The target is the addiction module toxin RelE from Planococcaceae.

Target sequence: MEPLKDLFSNLEFYDEAVDEWQSLDGHQKKFVSKALEKIEALGNEIGEPLGNKRDVNLTGYRKVKLKQIGIRIVYRVVNEVIEITEIIAIGGRADEEVYQDAYDRIQKRITADTTNQ

Starting nanobody (VHH), numbered sequentially along the chain: QVQLVESGGGLVQPGGSLRLSCAASGFTFSFYRMNWYRQVPGQGLEWVTSIGIFGGTYYADSVKGRFTVSRDNPKSTVSLQMNSLKPEDTGVYYCMARSFFRRTDTHWGQGTQVTVSS

Predicted structure:
């Protein structure tokens, strides 16, 4: 099948991010879904870039805060694909913990990808 | 077993209407973005319309204003109301489901023929 031209073909969730999305209530799910559609359309034009702080290197990743519902989305744009790394409540955990968790997920996926190849 | 089954195609005169339906089974329908594509004779697949998991709708310019896509999650169906049909709309219409979570998790129906002829 040829690559399809449509608006919604570019999301890839980490397994942990699927679980996080599924745990949201219906109102939060709607808000997050709409934000992800905006991220699909705008890519690197929105969101705040993350960087390398101490031993936690998130260069190339971005975040969006949905303050109305208290949710942070951590993601990366690779070509036309939007990788959804985390969907985490704001204020429940220290920022350092959230970013360490994102980093750990990324490292675990890199290891799994090389093992499956 | 995953299935997508299209129905409602047929022969109609220019200016007429048809309503296509796509019945889904074997997966969690509410987690999937739904799409309609068509295969026009002598051409590749053409995207027609999409509907998101919470009902946002999008249309190709060639059908905007004439076609309306909708979904019914409790019934696991997506529908395409086609009005003001033109000979150029003739083709095989395919329903396609793609996971909101994984772009490679994709399922296709077998298609339903729409023929617009005077």
């Amino acid at each position: 099948m040829e690559p399809l031209k449509d608006l919604f073909s570019n999301l890839e969730f980490y397994d942990e991010a699927v679980d996080e999305w599924q745990s949201l209530d219906g109102h939060q799910k709607k808000f997050v879904s709409k934000a992800l559609e905006k991220i699909e359309a705008l890519g690197n034009e929105i969101g705040e870039p993350l960087g390398n702080k101490r031993d936690v290197n998130l260069t190339g990743y971005r975040k969006v805060k949905l303050k109305q519902i208290g949710i942070r989305i951590v993601y990366r744009v690779v070509n036309e694909v939007i990788e959804i790394t985390e969907i985490i409540a704001i204020g429940g955990r220290a920022d350092e913990e959230v970013y360490q968790d994102a980093y750990d997920r990324i490292q675990k996926r890199i290891t799994a990808d090389t093992t499956n190849q | 077993q995953v299935q997508l089954v299209e129905s409602g195609g047929g022969l109609v005169q220019p200016g007429g209407s048809l309503r296509l339906s796509c019945a889904a089974s074997g997966f969690t329908f509410s987690f999937y973005r739904m799409n309609w594509y068509r295969q026009v004779p002598g051409q590749g697949l053409e995207w027609v319309t999409s509907i998101g998991i919470f009902g946002g709708t999008y249309y190709a310019d060639s059908v905007k204003g004439r076609f309306t896509v909708s979904r019914d999650n409790p019934k696991s169906t997506v529908s395409l109301q086609m009005n003001s049909l033109k000979p150029e709309d003739t083709g095989v219409y395919y329903c396609m489901a793609r996971s909101f979570f994984r772009r490679t998790d994709t399922h296709w129906g077998q298609g339903t023929q729409v023929t617009v002829s005077s």

All structures and binding outcomes here are predictions of the interface and its quality, and none has been checked by experiment.

## Mutant 1

The replacements R33L and S50L are predicted to impair binding severely. In the starting nanobody, Arg33 forms a salt bridge with target Glu40, hydrogen-bonds to the backbone of Phe8 and lies against Phe8 and Leu11. Binder Ser50 also touches target Phe8. Leucine cannot supply the polar bonds, a plausible cause, but the mutant has no reliable pose and neither replacement is tested alone. The starting sequence remains the working design.

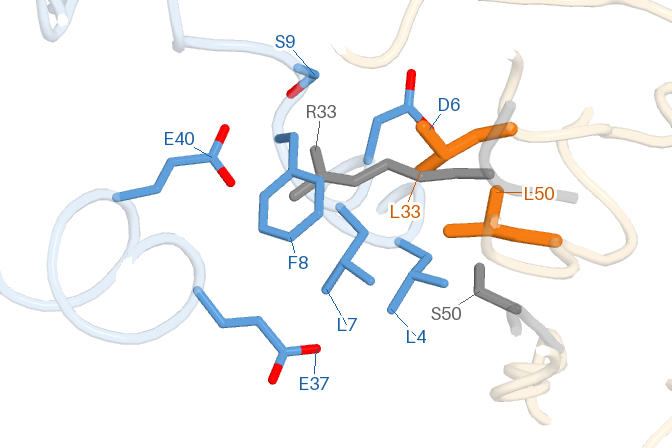
R33L and S50L near target Phe8, Glu37 and Glu40, with old side chains in gray, new ones in orange and target residues in blue. These views use one predicted model apiece and draw its polar contacts as dashes; the text counts only contacts that most of the models share.

## Mutant 2

With G55D in CDR2 and T106Y in CDR3, the modelled interaction gets stronger. Binder Tyr106 reaches target Pro3, where threonine had no stable partner, while position 55 makes no lasting contact before or after. Binder Arg103 stops touching target Asn10. Aromatic rings sit well against proline, which may contribute, although the credit cannot be divided. Both replacements enter the working design.

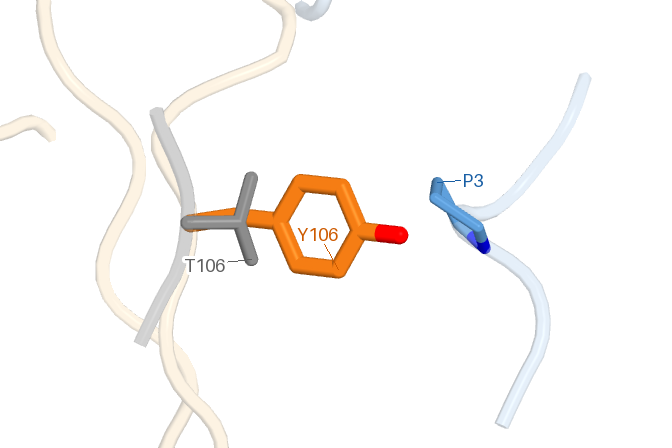
T106Y beside target Pro3.

## Mutant 3

R103W, in CDR3, ranks far worse and is discarded. Binder Arg103 runs along a target strand, hydrogen-bonding to the backbone of Ser9, using its own backbone to bond with Leu11 and Glu12, and resting on Glu12 and Val81. Tryptophan keeps none of this and meets target Lys108 instead. Binder Arg98, Phe100 and Arg102 also lose contacts, suggesting that the bulky ring disturbs how the whole loop sits.

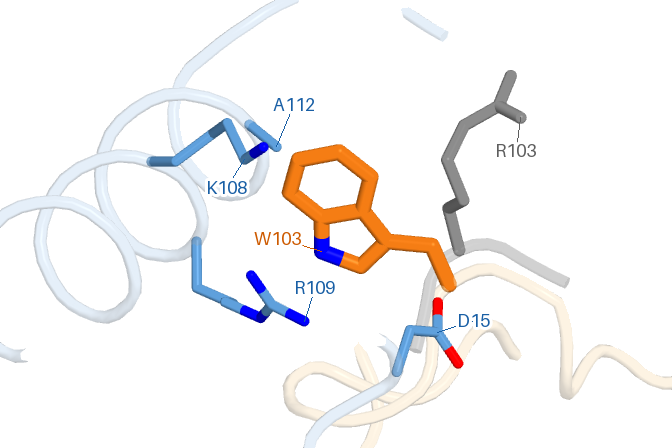
R103W with target Asp15, Lys108 and Arg109, the old binder superimposed on the new pose.

## Mutant 4

The calculation strongly disfavors R98V, also in CDR3. Binder Arg98 lies against target Ser9, whereas valine only grazes Phe8, and binder Arg103 loses its contact with target Val81. A short, branched side chain probably lacks the reach needed here and may support the loop less well. Arginine is retained.

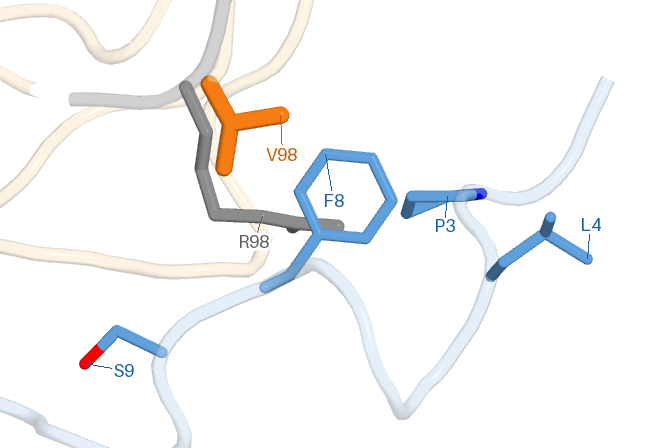
R98V with target Pro3, Leu4, Phe8 and Ser9.

## Mutant 5

Combining Y58D, R102N and Y106M makes the modelled interaction much weaker. In the working design, Tyr58 contacts target Phe8 and hydrogen-bonds to Glu37, Arg102 bonds to target Asp15 and the Phe13 backbone, and Tyr106 covers target Pro3. The mutant cannot be placed with confidence and is dropped. Repulsion between the new aspartate and target Glu37 is one possible cause, and the missing salt bridge to Asp15 is another.

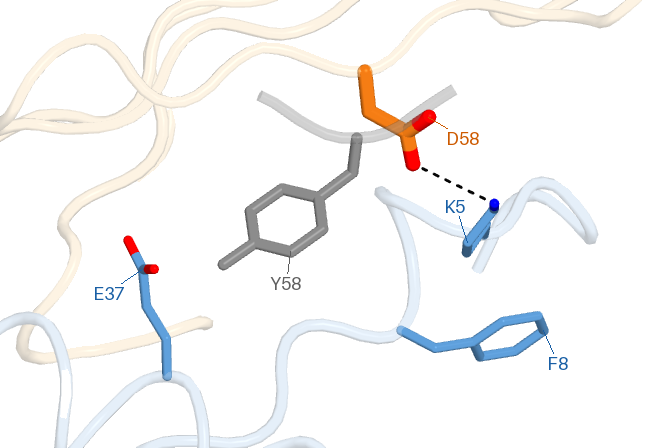
Y58D with target Lys5, Phe8 and Glu37.

## Mutant 6

The mutant carrying F54Q, F101M and R102M underperforms badly in silico. Binder Phe54 normally rests on Lys29, Lys30 and Ser33 of a target helix, while binder Phe101 fits against target Phe13, Val18 and Trp21. Both rings are removed, along with the charge that pairs with target Asp15. Any of these losses could matter, and no dependable pose emerges to distinguish them. The working design is unchanged.

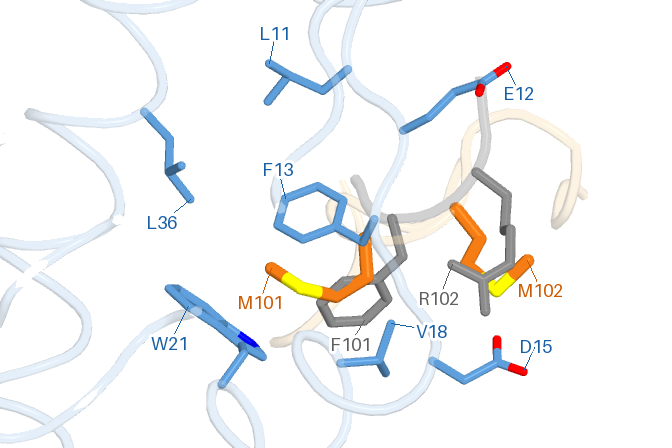
F101M and R102M with target Phe13, Asp15, Val18 and Trp21.

## Mutant 7

Together, S30D and F31Y in CDR1 and Y58R in CDR2 are predicted to improve binding. Binder Tyr31 settles against target Trp21, which phenylalanine only brushed. Binder Arg58 keeps the contact with target Phe8, adds Asp6 and hydrogen-bonds to the backbones of Lys5 and Glu37, and its positive charge plausibly suits this acidic neighborhood. Binder position 30 has no stable partner either way, and Tyr106 leaves target Pro3. All three replacements are carried forward, though this comparison cannot separate their effects.

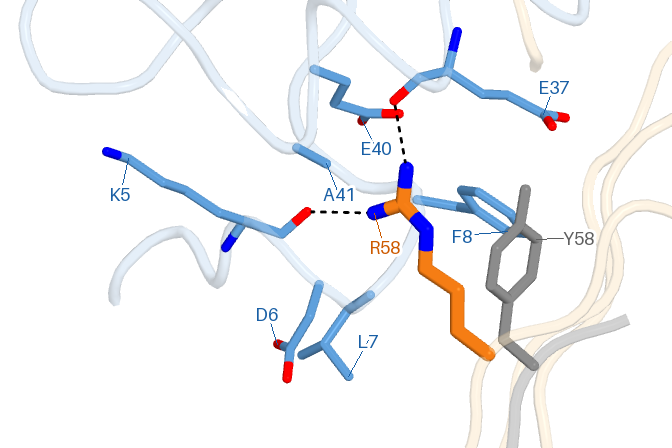
Y58R with target Lys5, Asp6, Phe8 and Glu37.

## Mutant 8

The set I53K, F101M and R103K ranks far worse and is not kept. Binder Ile53 contacts target Trp21 and Ser33, so lysine would bring a charge to a partly nonpolar surface. Methionine lacks the flat ring of binder Phe101, and lysine preserves the charge of binder Arg103 without its branched hydrogen-bonding group. With no trustworthy pose for the mutant, these explanations remain conjecture.

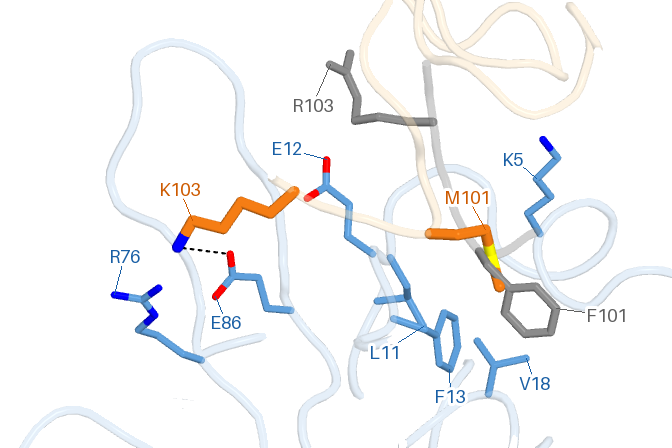
F101M and R103K with target Leu11, Glu12, Phe13 and Val18.

## Mutant 9

G56S, in CDR2, is favored by the calculation. Glycine only skims target Phe8 and Glu37, whereas serine hydrogen-bonds to Glu37. Binder Arg58 gives up its bond to the backbone of that same glutamate, yet the net effect is favorable. A small hydroxyl side chain appears well matched to this spot beside the target helix. Ser56 joins the working design.

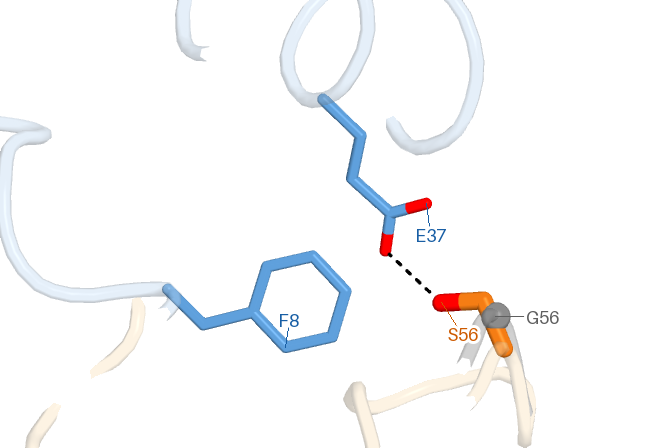
G56S with target Phe8 and Glu37.

## Mutant 10

F101G, in CDR3, is predicted to impair binding greatly. Binder Phe101 pairs its backbone with that of target Phe13 and sets its ring among Phe13, Val18 and Trp21. Glycine removes the side chain, and no convincing complex is found. This single replacement shows that the prediction depends on the position, probably through both hydrophobic packing and loop rigidity. Phenylalanine stays.

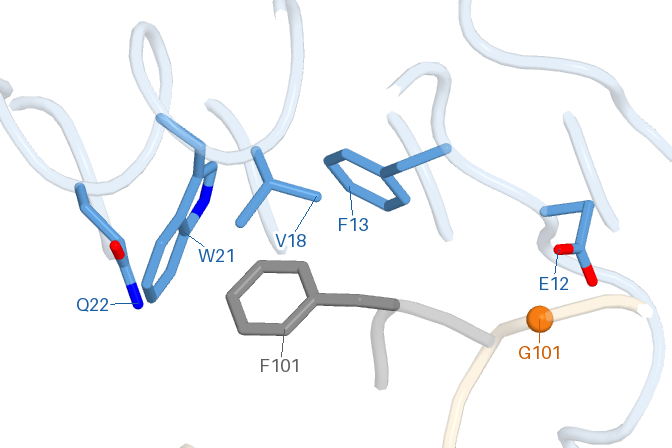
F101G with target Phe13, Val18 and Trp21, the mutant superimposed on the earlier design's pose.

## Mutant 11

With Y31S, S56V and R103H, the modelled interaction gets much weaker. Binder Ser31 no longer reaches target Trp21, and binder Val56 loses the hydrogen bond to target Glu37. Binder His103 preserves the backbone bonds to target Leu11 and Glu12, but trades the Ser9 bond for another to Glu12. Elsewhere, binder Phe54 gains target Trp21 and binder Phe100 loses target Ser33. Strand pairing alone seems insufficient to offset the combined losses, and the mutant is set aside.

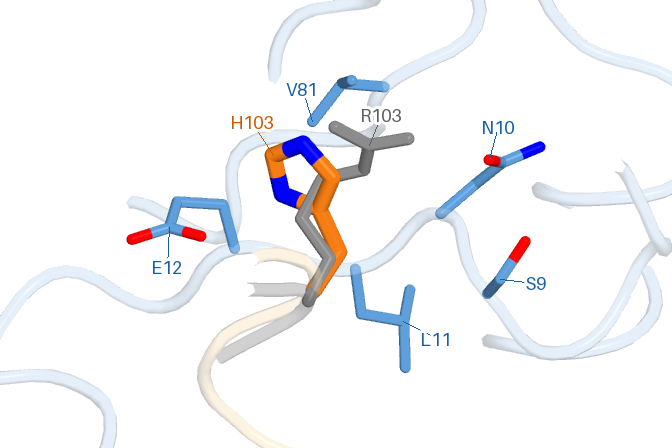
R103H with target Ser9, Asn10, Leu11, Glu12 and Val81.

## Mutant 12

The pair F101V and R103I underperforms by a wide margin in silico and is rejected. No reliable pose is obtained. Valine is probably too short to cover target Phe13, Val18 and Trp21 as phenylalanine does, and the isoleucine side chain cannot hydrogen-bond to target Ser9. Both residues generally suit strands, but that preference apparently does not compensate.

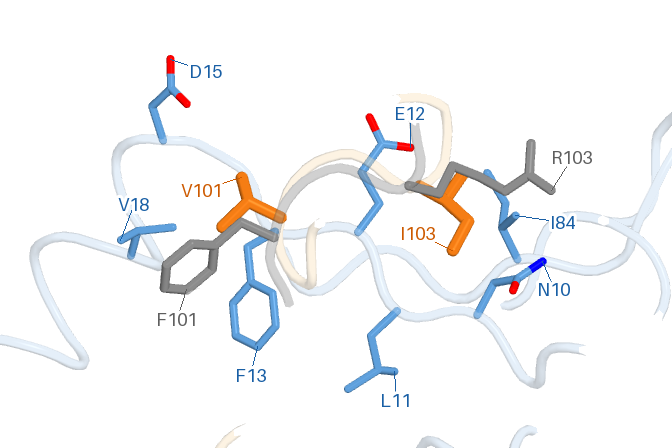
F101V and R103I with target Leu11, Glu12, Phe13 and Val18.

## Mutant 13

R102Y, in CDR3, ranks about level with the working design. By this stage binder Arg102 has only a glancing contact with target Leu11 and Glu12, without its earlier salt bridge. Tyrosine hydrogen-bonds to target Asp15 and touches Val18, and binder Arg103 gains packing against target Glu12. The contacts do not explain why these additions bring no benefit. Arginine remains in place.

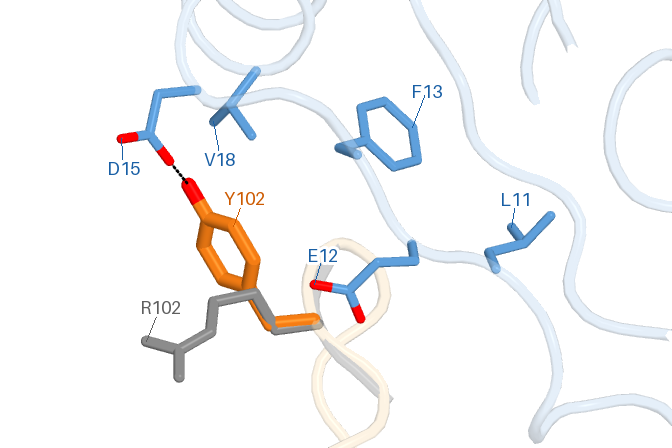
R102Y with target Leu11, Glu12, Asp15 and Val18.

## Mutant 14

The CDR2 replacements F54A, D55G and R58H are disfavored by the calculation. Binder Ala54 scarcely reaches target Lys30 and Ser33, on the helix that phenylalanine covered. Binder His58 touches target Leu7 in place of Asp6 and Phe8, while position 55 still has no stable partner. Reduced helix coverage and the loss of arginine's charge are both plausible causes. None of the replacements is adopted.

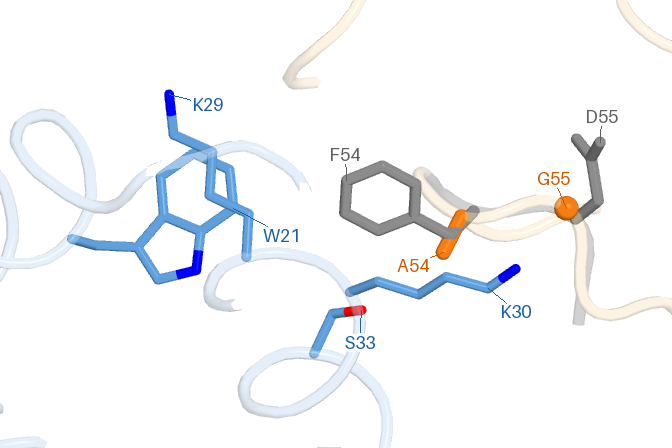
F54A and D55G with target Trp21, Lys29, Lys30 and Ser33.

## Mutant 15

S50F in CDR2 with F100I in CDR3 is predicted to impair binding. Binder Phe100 spans target Leu11, Phe13, Trp21, Ser33 and Leu36, of which isoleucine retains only Trp21. Binder Phe50 touches target Phe8, as serine did. Binder Arg33 and Trp47 lose packing, while Ile53 and Arg103 gain some. An underfilled hydrophobic pocket is a likely explanation, though crowding at position 50 cannot be excluded. The working design stands.

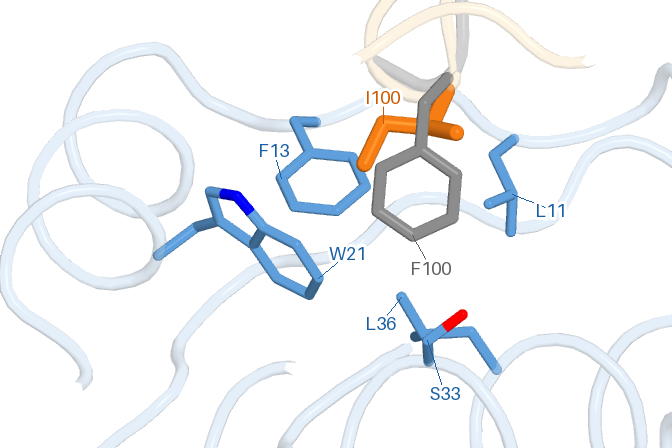
F100I with target Leu11, Phe13, Trp21, Ser33 and Leu36.

## Mutant 16

Y31N, F54L and R98P, one in each CDR, together rank far worse and are not retained. The outgoing residues contact, respectively, target Trp21, the helix around Lys30, and Ser9. The smaller side chains may cover less surface, and proline could distort the base of CDR3, but the mutant's placement is too uncertain to assign a cause.

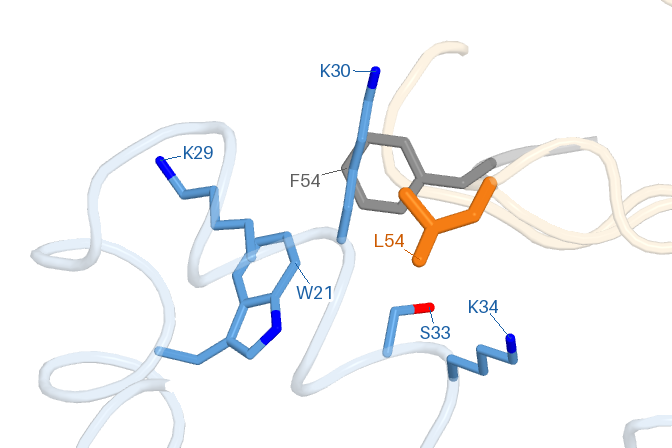
F54L with target Lys29, Lys30 and Ser33, the mutant superimposed on the earlier design's pose.

## Mutant 17

R58Y, which restores the starting residue, underperforms in silico. Tyrosine keeps the contact with target Phe8 and hydrogen-bonds to Glu37, but gives up Asp6. Binder Arg103 also shifts from target Val81 to Ile84. The comparison isolates a preference for arginine in this background, perhaps because its charge complements target Asp6 while binder Ser56 already engages target Glu37. Arg58 is kept.

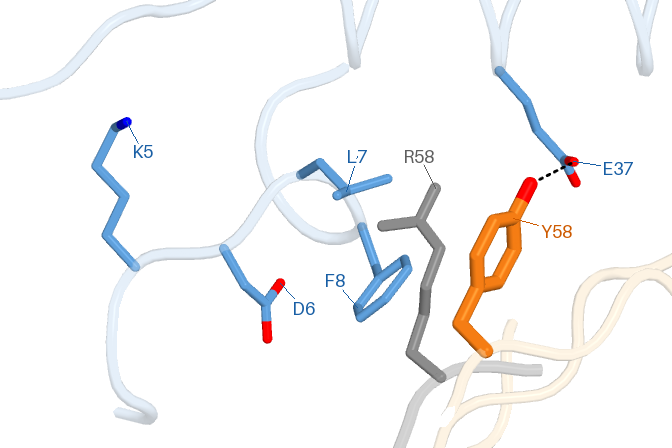
R58Y with target Asp6, Phe8 and Glu37.

## The resulting design and the target's preferences

The best design overall is mutant 9, which carries S30D, F31Y, G55D, G56S, Y58R and T106Y. It ranks far better than the starting nanobody, and its interface is predicted with confidence.

Final sequence: QVQLVESGGGLVQPGGSLRLSCAASGFTFDYYRMNWYRQVPGQGLEWVTSIGIFDSTRYADSVKGRFTVSRDNPKSTVSLQMNSLKPEDTGVYYCMARSFFRRTDYHWGQGTQVTVSS

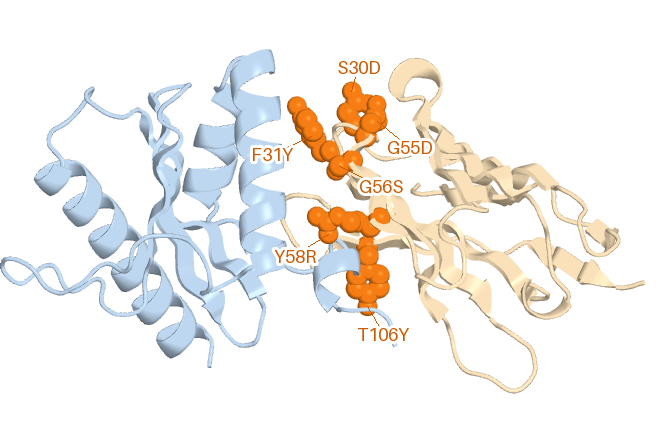
The whole final complex, with the target in pale blue, the binder in pale orange and side chains that differ from the start as orange spheres.

The predictions favor a binder that places aromatic rings on the hydrophobic surface formed by target Leu11, Phe13, Val18, Trp21 and Leu36. Binder Phe100 and Phe101 occupy it, Tyr31 and Ile53 add cover on target Trp21, and Phe54 lies on the neighboring helix. They also favor a CDR3 backbone paired with the target strand from Leu11 to Phe13, with long arginine side chains at binder positions 98 and 103. Single replacements support the importance of Arg98, Phe101 and Arg103, whereas the evidence for the others comes from combinations.

Around target Phe8, the acidic Asp6, Glu37 and Glu40 appear to call for positive charges and hydrogen-bond donors, supplied by binder Arg58, Ser56 and Arg33. Binder position 102 accepts arginine or tyrosine about equally, and the separate value of Asp30, Asp55 and Tyr106 is unresolved. The calculations argue against shrinking the central aromatic residues, shortening Arg98, putting tryptophan at position 103, or stripping positive charge from the side that faces the acidic patch.